# Nanobody substitutions against an Omnitrophota cytotoxin

The target is a cytotoxin from unclassified Candidatus Omnitrophota.

Target sequence: MKNKKVVLSKTYEKAFARLPKEIREAAYEKIAFFLKDPSHPSLRVKKIKGTSYVWEMSVTMNYRITLQIGEDEVILRTTGTHDILRTR

Starting nanobody, numbered sequentially along the chain: QVQLQESGGGLVQAGGSLRLSCAKSGRTVRISAMGWFRQAPGKEREFVAAIWSIGGRTNYADSVKGRFTILRDKGMNTAYLQMNSLEPEDTAVYYCAASRYLSLDLNDMEFWGQGTQVTVSS

Modelled complex:
Amino acid sequence: MKNKKVVLSKTYEKAFARLPKEIREAAYEKIAFFLKDPSHPSLRVKKIKGTSYVWEMSVTMNYRITLQIGEDEVILRTTGTHDILRTR
Amino acid sequence: QVQLQESGGGLVQAGGSLRLSCAKSGRTVRISAMGWFRQAPGKEREFVAAIWSIGGRTNYADSVKGRFTILRDKGMNTAYLQMNSLEPEDTAVYYCAASRYLSLDLNDMEFWGQGTQVTVSS
């Protein structure tokens, strides 16, 4: 995971804009931390069951970011309440 | 290919202000970060300011905080650097940079302008 570049999807940008202001601020901090140390346990990055390449990261207790982790890039796929894990 | 073009540089007295503009053109690419870097004679290129596409989050070098403001248009096709309270040590060539990646690191910037000279006289 280290040295991989982080890219935004169009879906992520749209979903991010719909987040409450406080959650957007928390998401910024998590993304910044992920960029510096993507393997840090406090990020709680976990693979989503049933996929080989989709992961989740906690923003807060109720909010998540989903990630696609590829060979050279990490794509931020979407964000929102815990329910986004059903659509990833 | 993606092209970046700076404008707005020039000569200004200490204490003065300038506003730099950077226009992106060419191939359509989703840009996640745009920013400004500068290089003074005999020094390495250094970070000045950057803005992320998501929510307009900004970051500044400590040496310019409170004096410089980065702005962008909604589509990330234009970035601006408002420079106030300019000092002689701000004299440098200022480069616009952009990337598909979320980063503030010089090494992650994919696209660069040719630079615009800013000279601050005492």
């Amino acid at each position: 995971m280290k040295n991989k570049k982080v890219v935004l999807s169009k879906t992520y940008e749209k979903a991010f804009a719909r987040l409450p202001k406080e959650i957007r601020e928390a998401a910024y901090e998590k993304i910044a931390f992920f960029l510096k140390d993507p393997s840090h346990p406090s990020l709680r990055v976990k693979k989503i069951k049933g996929t080989s390449y989709v992961w989740e990261m906690s923003v807060t207790m109720n909010y998540r970011i989903t990630l696609q982790i590829g060979e050279d890039e990490v794509i931020l796929r979407t964000t929102g309440t815990h329910d986004i894990l059903r659509t990833r | 290919q993606v092209q970046l073009q700076e404008s707005g540089g020039g000569l200004v007295q200490a204490g003065g202000s300038l506003r730099l503009s950077c226009a992106k053109s060419g191939r359509t690419v989703r840009i996640s970060a745009m920013g400004w870097f500068r290089q003074a004679p005999g020094k390495e290129r250094e970070f000045v300011a950057a803005i992320w596409s998501i929510g307009g989050r900004t970051n500044y070098a400590d040496s310019v905080k409170g004096r410089f403001t980065i702005l962008r248009d909604k589509g990330m096709n234009t970035a601006y650097l408002q420079m106030n309270s300019l000092e002689p040590e701000d004299t440098a060539v200022y480069y616009c940079a952009a990337s598909r990646y979320l980063s503030l690191d010089l090494n992650d910037m994919e696209f660069w302008g040719q630079g615009t000279q800013v000279t601050v006289s005492s």

Every structure described here, and every gain, loss or lack of change in binding, is a computational estimate rather than a measurement.

## D108N

Asp108, in the binder's CDR3, lies against target Lys5 and forms a salt bridge with it. Predicted affinity with D108N shows essentially no departure from the reference, meaning the best design so far, and the starting nanobody keeps that role.

Asn108 makes no lasting contact, and binder Arg30 loses its salt bridge to target Glu13. New packing of binder Leu104 against target Leu35 and Lys36 may offset these losses.

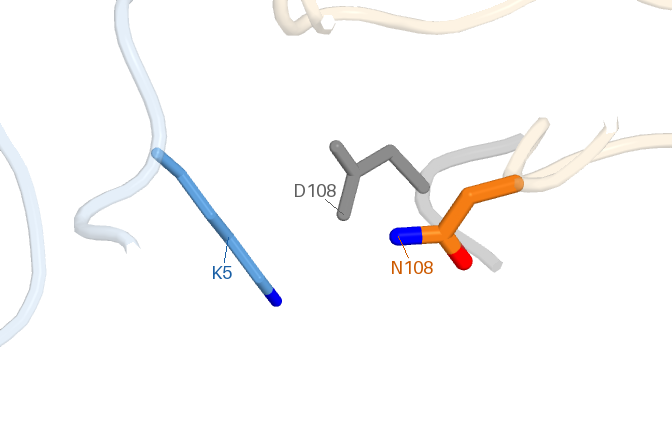
D108N beside target Lys5, with the old side chain in gray, the new one in orange and the target in blue. Only one of the repeated predictions is pictured each time, with dashes for its possible hydrogen bonds; only those that persist from model to model count as bonds in the text.

## R30E/I54F

In CDR1, Arg30 pairs with target Glu13 and rests against the like-charged Lys10. In CDR2, Ile54 touches target Leu8, Tyr12, Phe16 and Tyr28, and its backbone hydrogen-bonds to Tyr28. R30E/I54F is predicted to make the binder far less potent than the reference.

No reliable pose emerges. Glutamate may repel target Glu13, and phenylalanine may crowd the hydrophobic patch, but their effects cannot be separated.

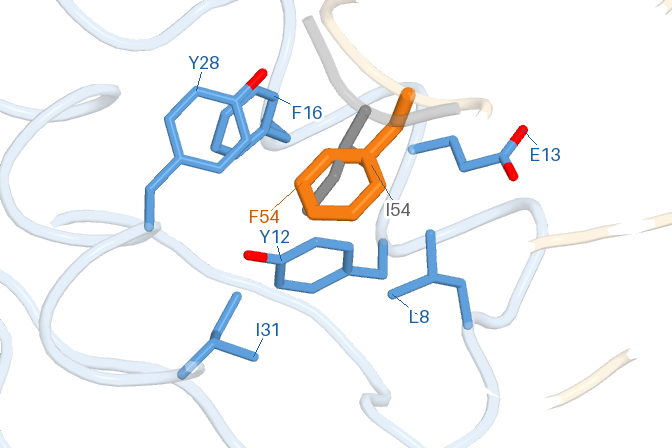
I54F among target Leu8, Tyr12, Phe16 and Tyr28.

## I54F/L102F

This candidate pairs the same Ile54 substitution with one at CDR3 Leu102, which touches target Leu8 and shares a backbone hydrogen bond with target Val6. Swapped into the reference, I54F/L102F impairs modelled binding.

The binder's placement is uncertain. Both positions stay hydrophobic, so the size or shape of one or both rings is a plausible cause.

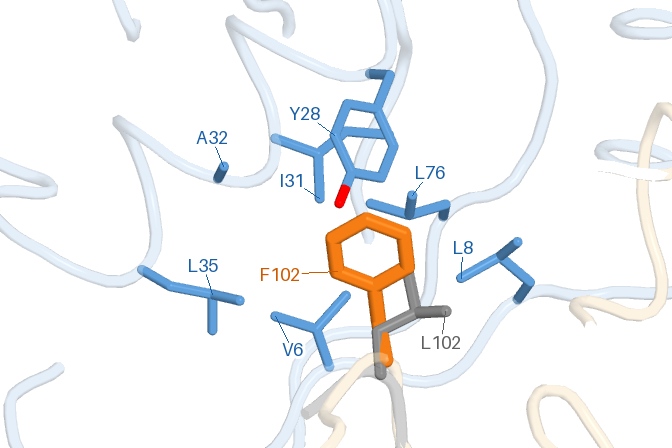
L102F with target Val6, Leu8, Ile31 and Leu35.

## S32D/R100E

Ser32 in CDR1 sits against target Leu8, while Arg100 in CDR3 only grazes target Val6 and Val7. Given S32D/R100E, the binder is expected to bind far worse.

The complex cannot be modelled with confidence. Aspartate may be costly to bury against a leucine, and Glu100 may be repelled by nearby target Glu73. Either could account for the drop.

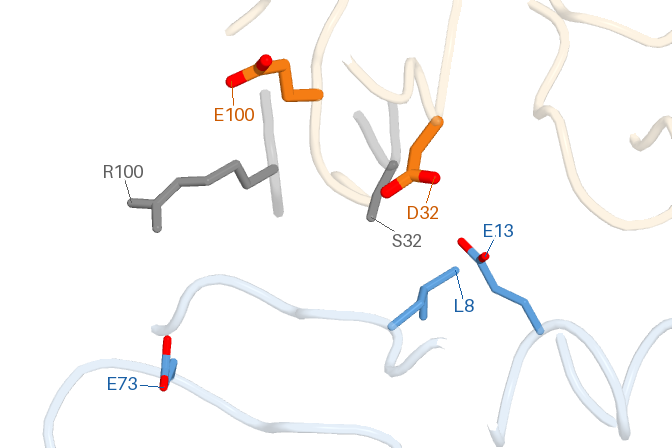
S32D/R100E with target Leu8, Glu13 and Glu73.

## L102K

Binder Leu102, with its backbone bond to target Val6 and its contact with Leu8, now changes alone. The affinity prediction for L102K is a steep decline from the reference.

There is no dependable pose to inspect. The surrounding target side chains are largely nonpolar, so lysine would probably have to shed water without finding a partner for its charge.

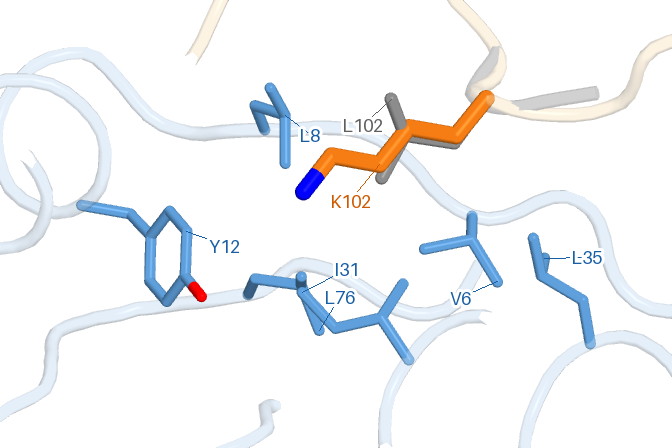
L102K laid onto the reference pose, near target Val6, Leu8, Ile31 and Leu35.

## G55L

Gly55 in CDR2 hydrogen-bonds through its backbone to target Tyr28. By the computed estimate, G55L renders the binder less potent than the reference.

Leu55 reaches target Phe16, Arg24, Glu25 and Tyr28, and binder Leu102 picks up target Leu35. However, binder Ser32 and Trp52 lose contact with target Leu8 and Ile31 respectively, and binder Ser53 loses its hydrogen bond to target Glu13. Making room for a side chain seems to cost more than the new packing returns.

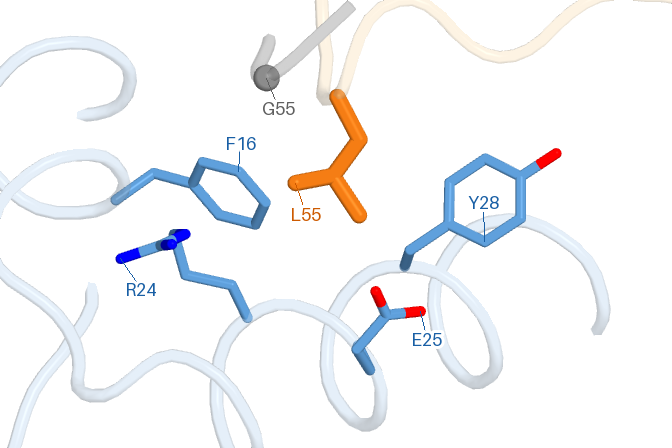
G55L with target Phe16, Arg24, Glu25 and Tyr28.

## S32A/L106E

Binder Ser32 touches target Leu8, whereas Leu106 in CDR3 has no persistent target contact. Introduced into the reference, S32A/L106E boosts predicted binding, and both substitutions are carried forward.

Ala32 still meets Leu8, Glu106 stays off the target, and binder Arg30 gains contacts with target Leu8 and Ser9. A methyl group may suit the nonpolar leucine better than a hydroxyl does, though neither substitution can be credited alone.

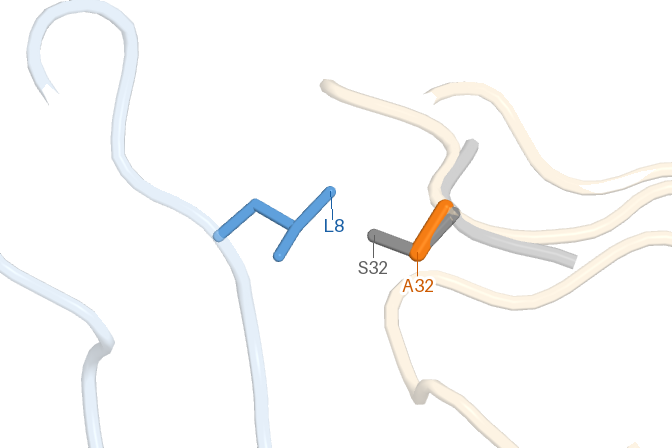
S32A beside target Leu8.

## R100G/Y101R

In the new reference, binder Arg100 forms a salt bridge with target Glu73, and its CDR3 neighbour Tyr101 lies over target Lys5 and Val7. With R100G/Y101R, the model expects much weaker binding.

No convincing pose is found. Glycine cannot make the salt bridge and may loosen the loop, while Arg101 would bring a positive charge close to target Lys5. Both may contribute.

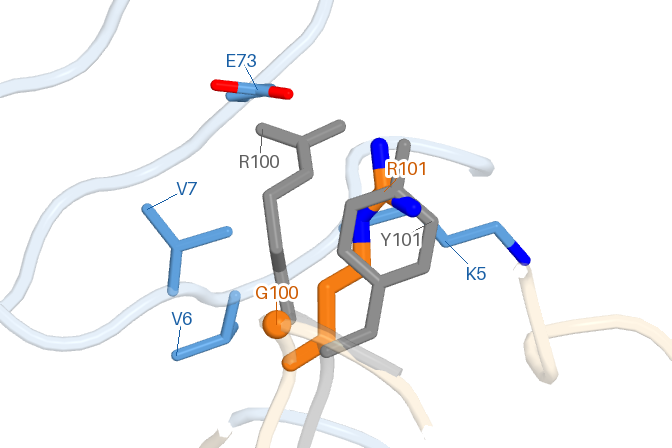
R100G/Y101R laid onto the reference pose, with target Lys5, Val6, Val7 and Glu73.

## S99T

Ser99 in CDR3 makes no stable contact with the target. Computed affinity with S99T is an improvement over the reference, so this candidate takes its place.

Thr99 also stays off the target, and the contacts do not explain the gain. One possibility is that its branched side chain steadies CDR3.

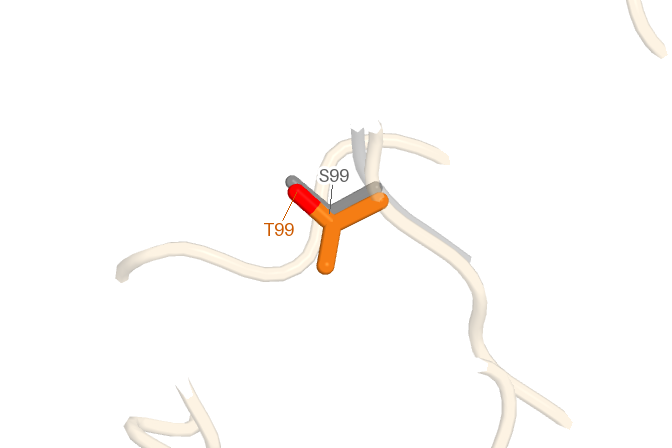
S99T, with no target residue close enough to be drawn.

## R57S/L102K

Arg57 in CDR2 now pairs with target Glu25 and leans on Tyr28, while binder Leu102 still holds target Val6 and Leu8. R57S/L102K is predicted to leave the binder far less potent than the reference.

The pose is unresolved. L102K alone already gives a large drop in the starting design, so the lysine may be explanation enough, and little can be learned about Ser57.

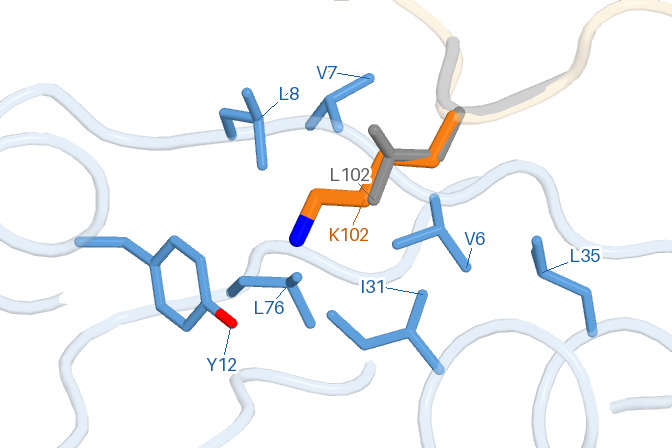
L102K laid onto the reference pose, among target Val6, Leu8, Tyr12 and Ile31.

## R30K

Binder Arg30 runs along target Leu8, Ser9, Lys10 and Glu13, forming a salt bridge with the last. Placed in the reference, R30K weakens modelled binding.

Lys30 keeps the salt bridge but touches only Glu13. Binder Arg57 loses its bridge to target Glu25, although binder Trp52 gains target Leu35 and the binder's Gly55 backbone bonds to target Tyr28. Charge alone appears insufficient: arginine's longer reach and flat guanidinium group probably supply useful packing.

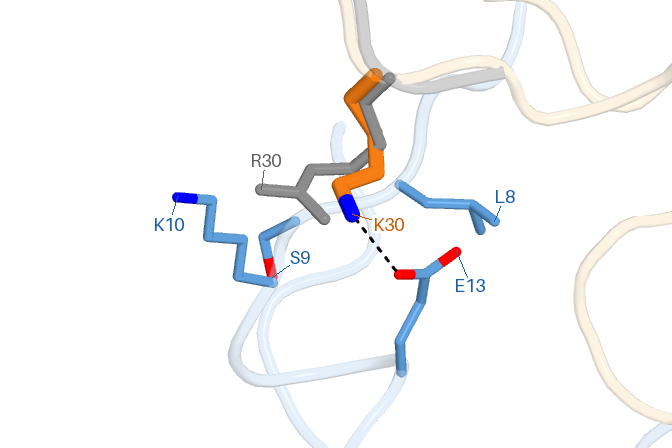
R30K with target Leu8, Ser9, Lys10 and Glu13.

## R100S

This candidate changes only binder Arg100, the salt-bridge partner of target Glu73. If given R100S, the binder is expected to bind far worse.

Ser100 merely brushes target Val6 and Val7. It is short and uncharged, so the lost ion pair is the likely cause, in keeping with the paired candidates that put glutamate or glycine here.

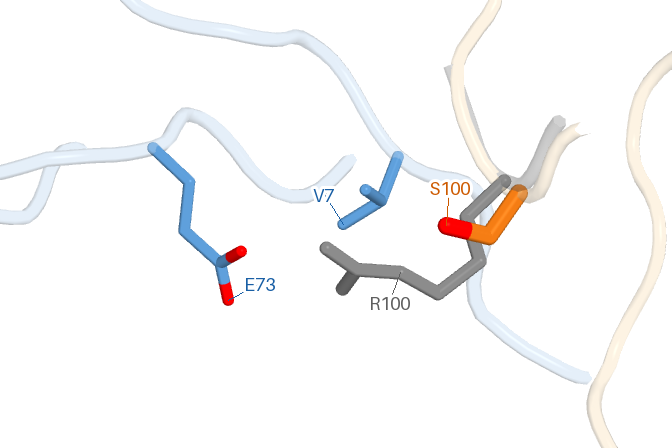
R100S with target Val7 and Glu73.

## A32L/L102F

Binder Ala32 and Leu102 both touch target Leu8, and the Leu102 backbone bonds to target Val6. Predicted affinity with A32L/L102F falls far below the reference.

The model settles on no clear pose. Enlarging two side chains that meet the same leucine plausibly overfills the space, though the share of each is unknown.

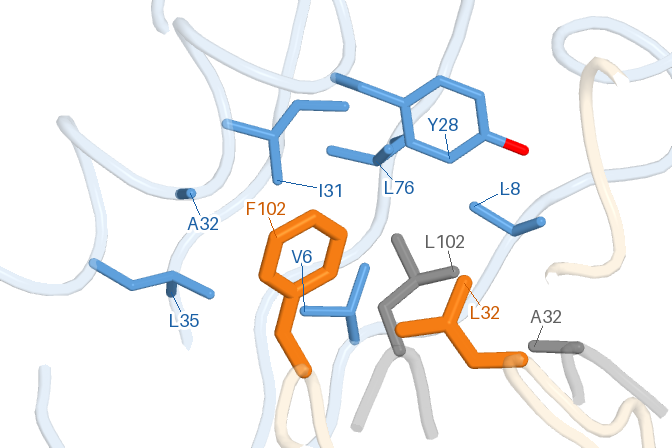
A32L/L102F with target Val6, Leu8, Ile31 and Leu35.

## Y101P

Binder Tyr101 covers Lys5 and Val7 on a target strand. In the prediction, Y101P renders the binder much less potent than the reference.

Pro101 touches the same residues, so the contacts alone do not explain the drop. Proline offers less surface than an aromatic ring and may also strain the backbone next to binder Leu102.

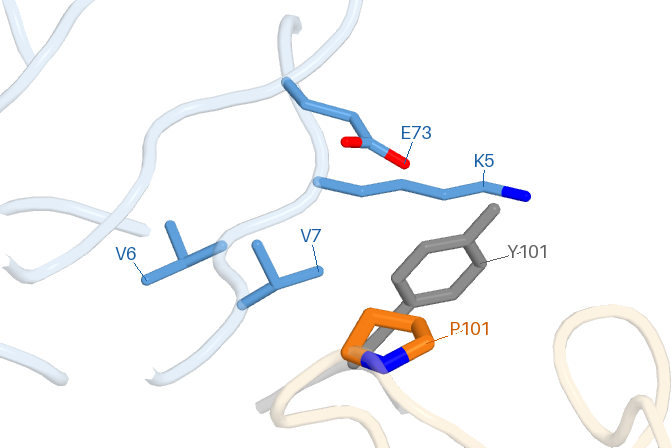
Y101P with target Lys5, Val6, Val7 and Glu73.

## Y101Q

The same tyrosine over target Lys5 and Val7 now becomes glutamine. Swapped into the reference, Y101Q severely impairs computed binding.

No trustworthy pose results. Glutamine lacks proline's backbone restrictions yet also fares badly, which suggests that the ring matters, probably as a broad face against the valine and the lysine's hydrocarbon stem.

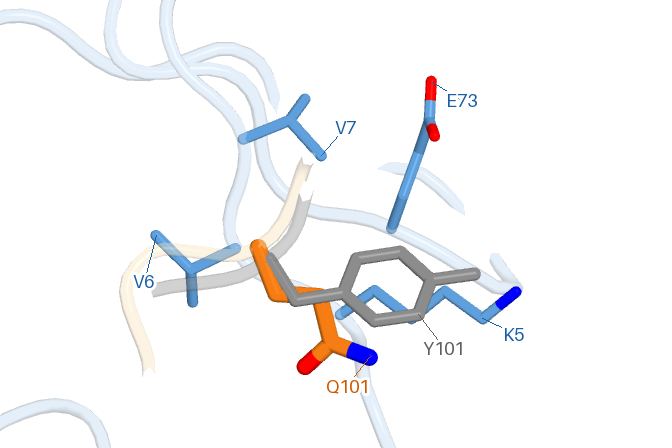
Y101Q near target Lys5, Val6, Val7 and Glu73.

## R57N

Binder Arg57 bridges to target Glu25 and rests on target Tyr28. With R57N, the binder is predicted to bind worse than the reference.

Asn57 touches and hydrogen-bonds to Tyr28, and binder Trp52 gains target Ile31, Ala32 and Leu35. The salt bridge is gone, but this mix of gains and losses offers no clear explanation for the decline.

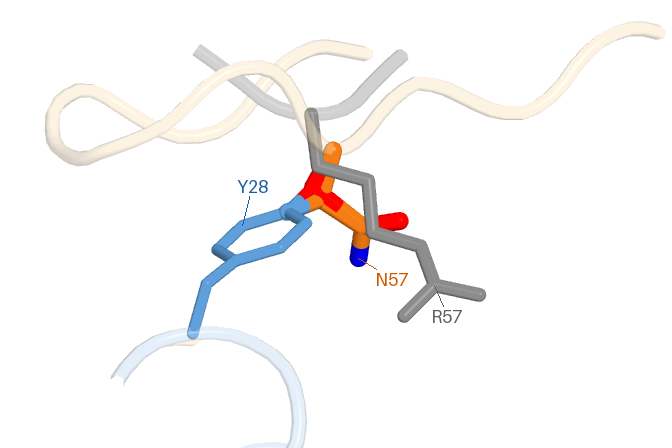
R57N beside target Tyr28, with the old binder laid onto the new pose.

## G55K

In the current reference, binder Gly55 only skims target Phe16 and Tyr28. The affinity estimate for G55K is a large computed decline.

Lys55 lies against target Arg24, bringing two positive charges together. Binder Arg30 loses target Leu8, and binder Ile54 loses target Leu8 and Tyr12. As with leucine, a side chain here seems to disturb neighbouring contacts, and repulsion probably adds to the cost.

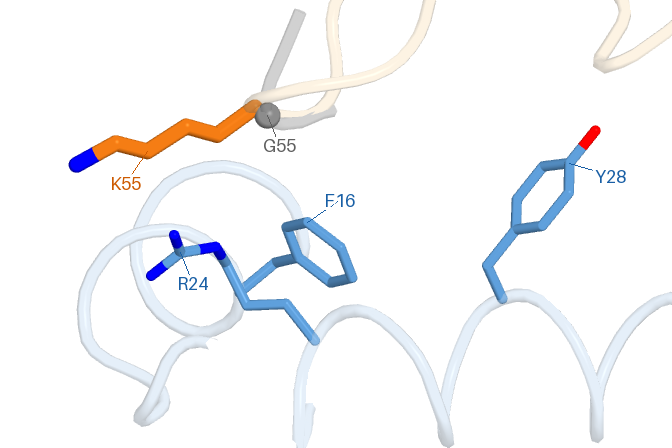
G55K with target Phe16, Arg24 and Tyr28.

## R57P

Proline now replaces binder Arg57, the partner of target Glu25 and Tyr28. R57P is predicted to make the binder more potent, and this candidate becomes the reference.

Pro57 keeps the Tyr28 contact without the salt bridge, and binder Trp52 gains target Ile31, Ala32 and Leu35. Binder Ser53 loses its bond to target Glu13, and binder Ile54 loses target Leu8 and Tyr12. R57N gives Trp52 the same new contacts, so they cannot explain the gain by themselves. Proline may hold CDR2 in a favourable shape or fit the tyrosine ring better.

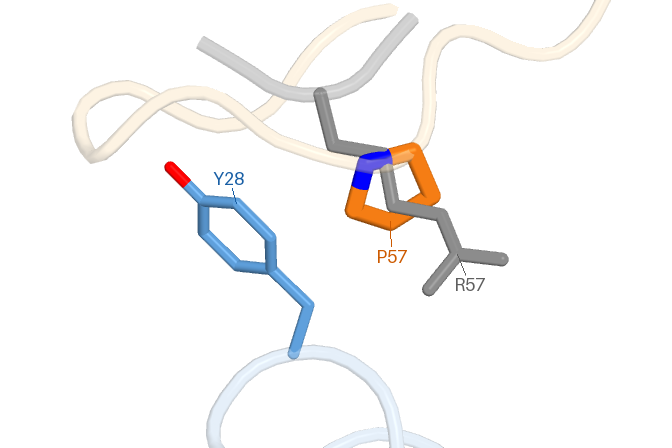
R57P beside target Tyr28, with the old binder laid onto the new pose.

## G55F/G56Y

In CDR2, Gly55 lightly touches target Tyr28, and the Gly56 backbone hydrogen-bonds to it. Added to the reference, G55F/G56Y reduces predicted binding.

Phe55 meets target Ala17 and Arg24, and Tyr56 meets target Phe16 and Tyr28 without the backbone bond. Binder Ser53 regains its bond to target Glu13, and binder Ile54 picks up target Leu8 and Glu13, but binder Trp52 loses target Tyr28, Ile31 and Ala32. One or both rings may lever the tryptophan away from that helix.

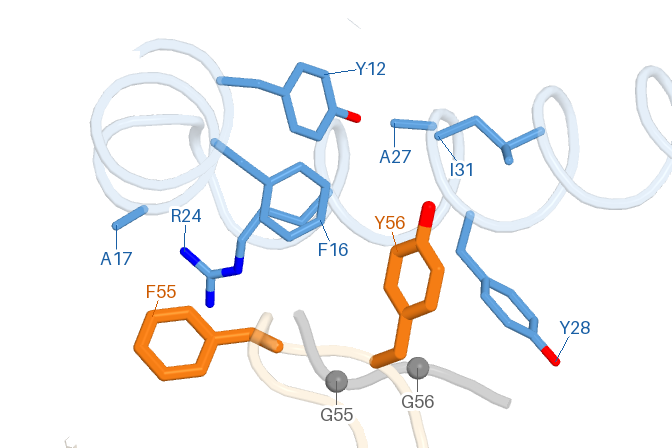
G55F/G56Y with target Phe16, Ala17, Arg24 and Tyr28.

## S32A/R57P/S99T/L106E and what the target wants

The best design overall carries S32A/R57P/S99T/L106E. It is predicted to bind far better than the starting nanobody, and its interface is modelled with confidence.

Final sequence: QVQLQESGGGLVQAGGSLRLSCAKSGRTVRIAAMGWFRQAPGKEREFVAAIWSIGGPTNYADSVKGRFTILRDKGMNTAYLQMNSLEPEDTAVYYCAATRYLSLDENDMEFWGQGTQVTVSS

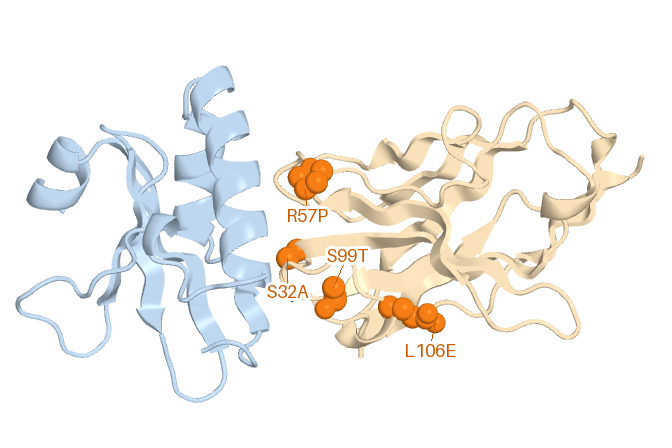
The whole final complex, with the target in pale blue, the binder in pale orange and the substituted side chains as orange spheres.

The predictions favour a binder that holds both the target strand from Lys5 to Leu8 and the neighbouring helices. In CDR3, that means arginine at 100 for target Glu73, an aromatic ring at 101 over target Lys5 and Val7, and leucine at 102, which bonds to the target's Val6 backbone and fits among its Val6, Leu8 and Ile31. Threonine at 99 appears to help indirectly, while the salt bridge from binder Asp108 seems dispensable.

In CDR1, they favour arginine at 30, for its packing as well as its pairing with target Glu13, and a small residue at 32 against target Leu8, although alanine's benefit is seen only together with L106E. In CDR2, Trp52, Ile54 and Pro57 supply nonpolar surface around target Tyr28, with glycines retained at 55 and 56.

The predictions disfavour a charge at binder position 102, bulky side chains at 55, and the loss of Arg100 or Tyr101. Acidic residues at 30 or 32 and larger ones at 32, 54 or 102 also look unfavourable, though that evidence comes only from paired substitutions.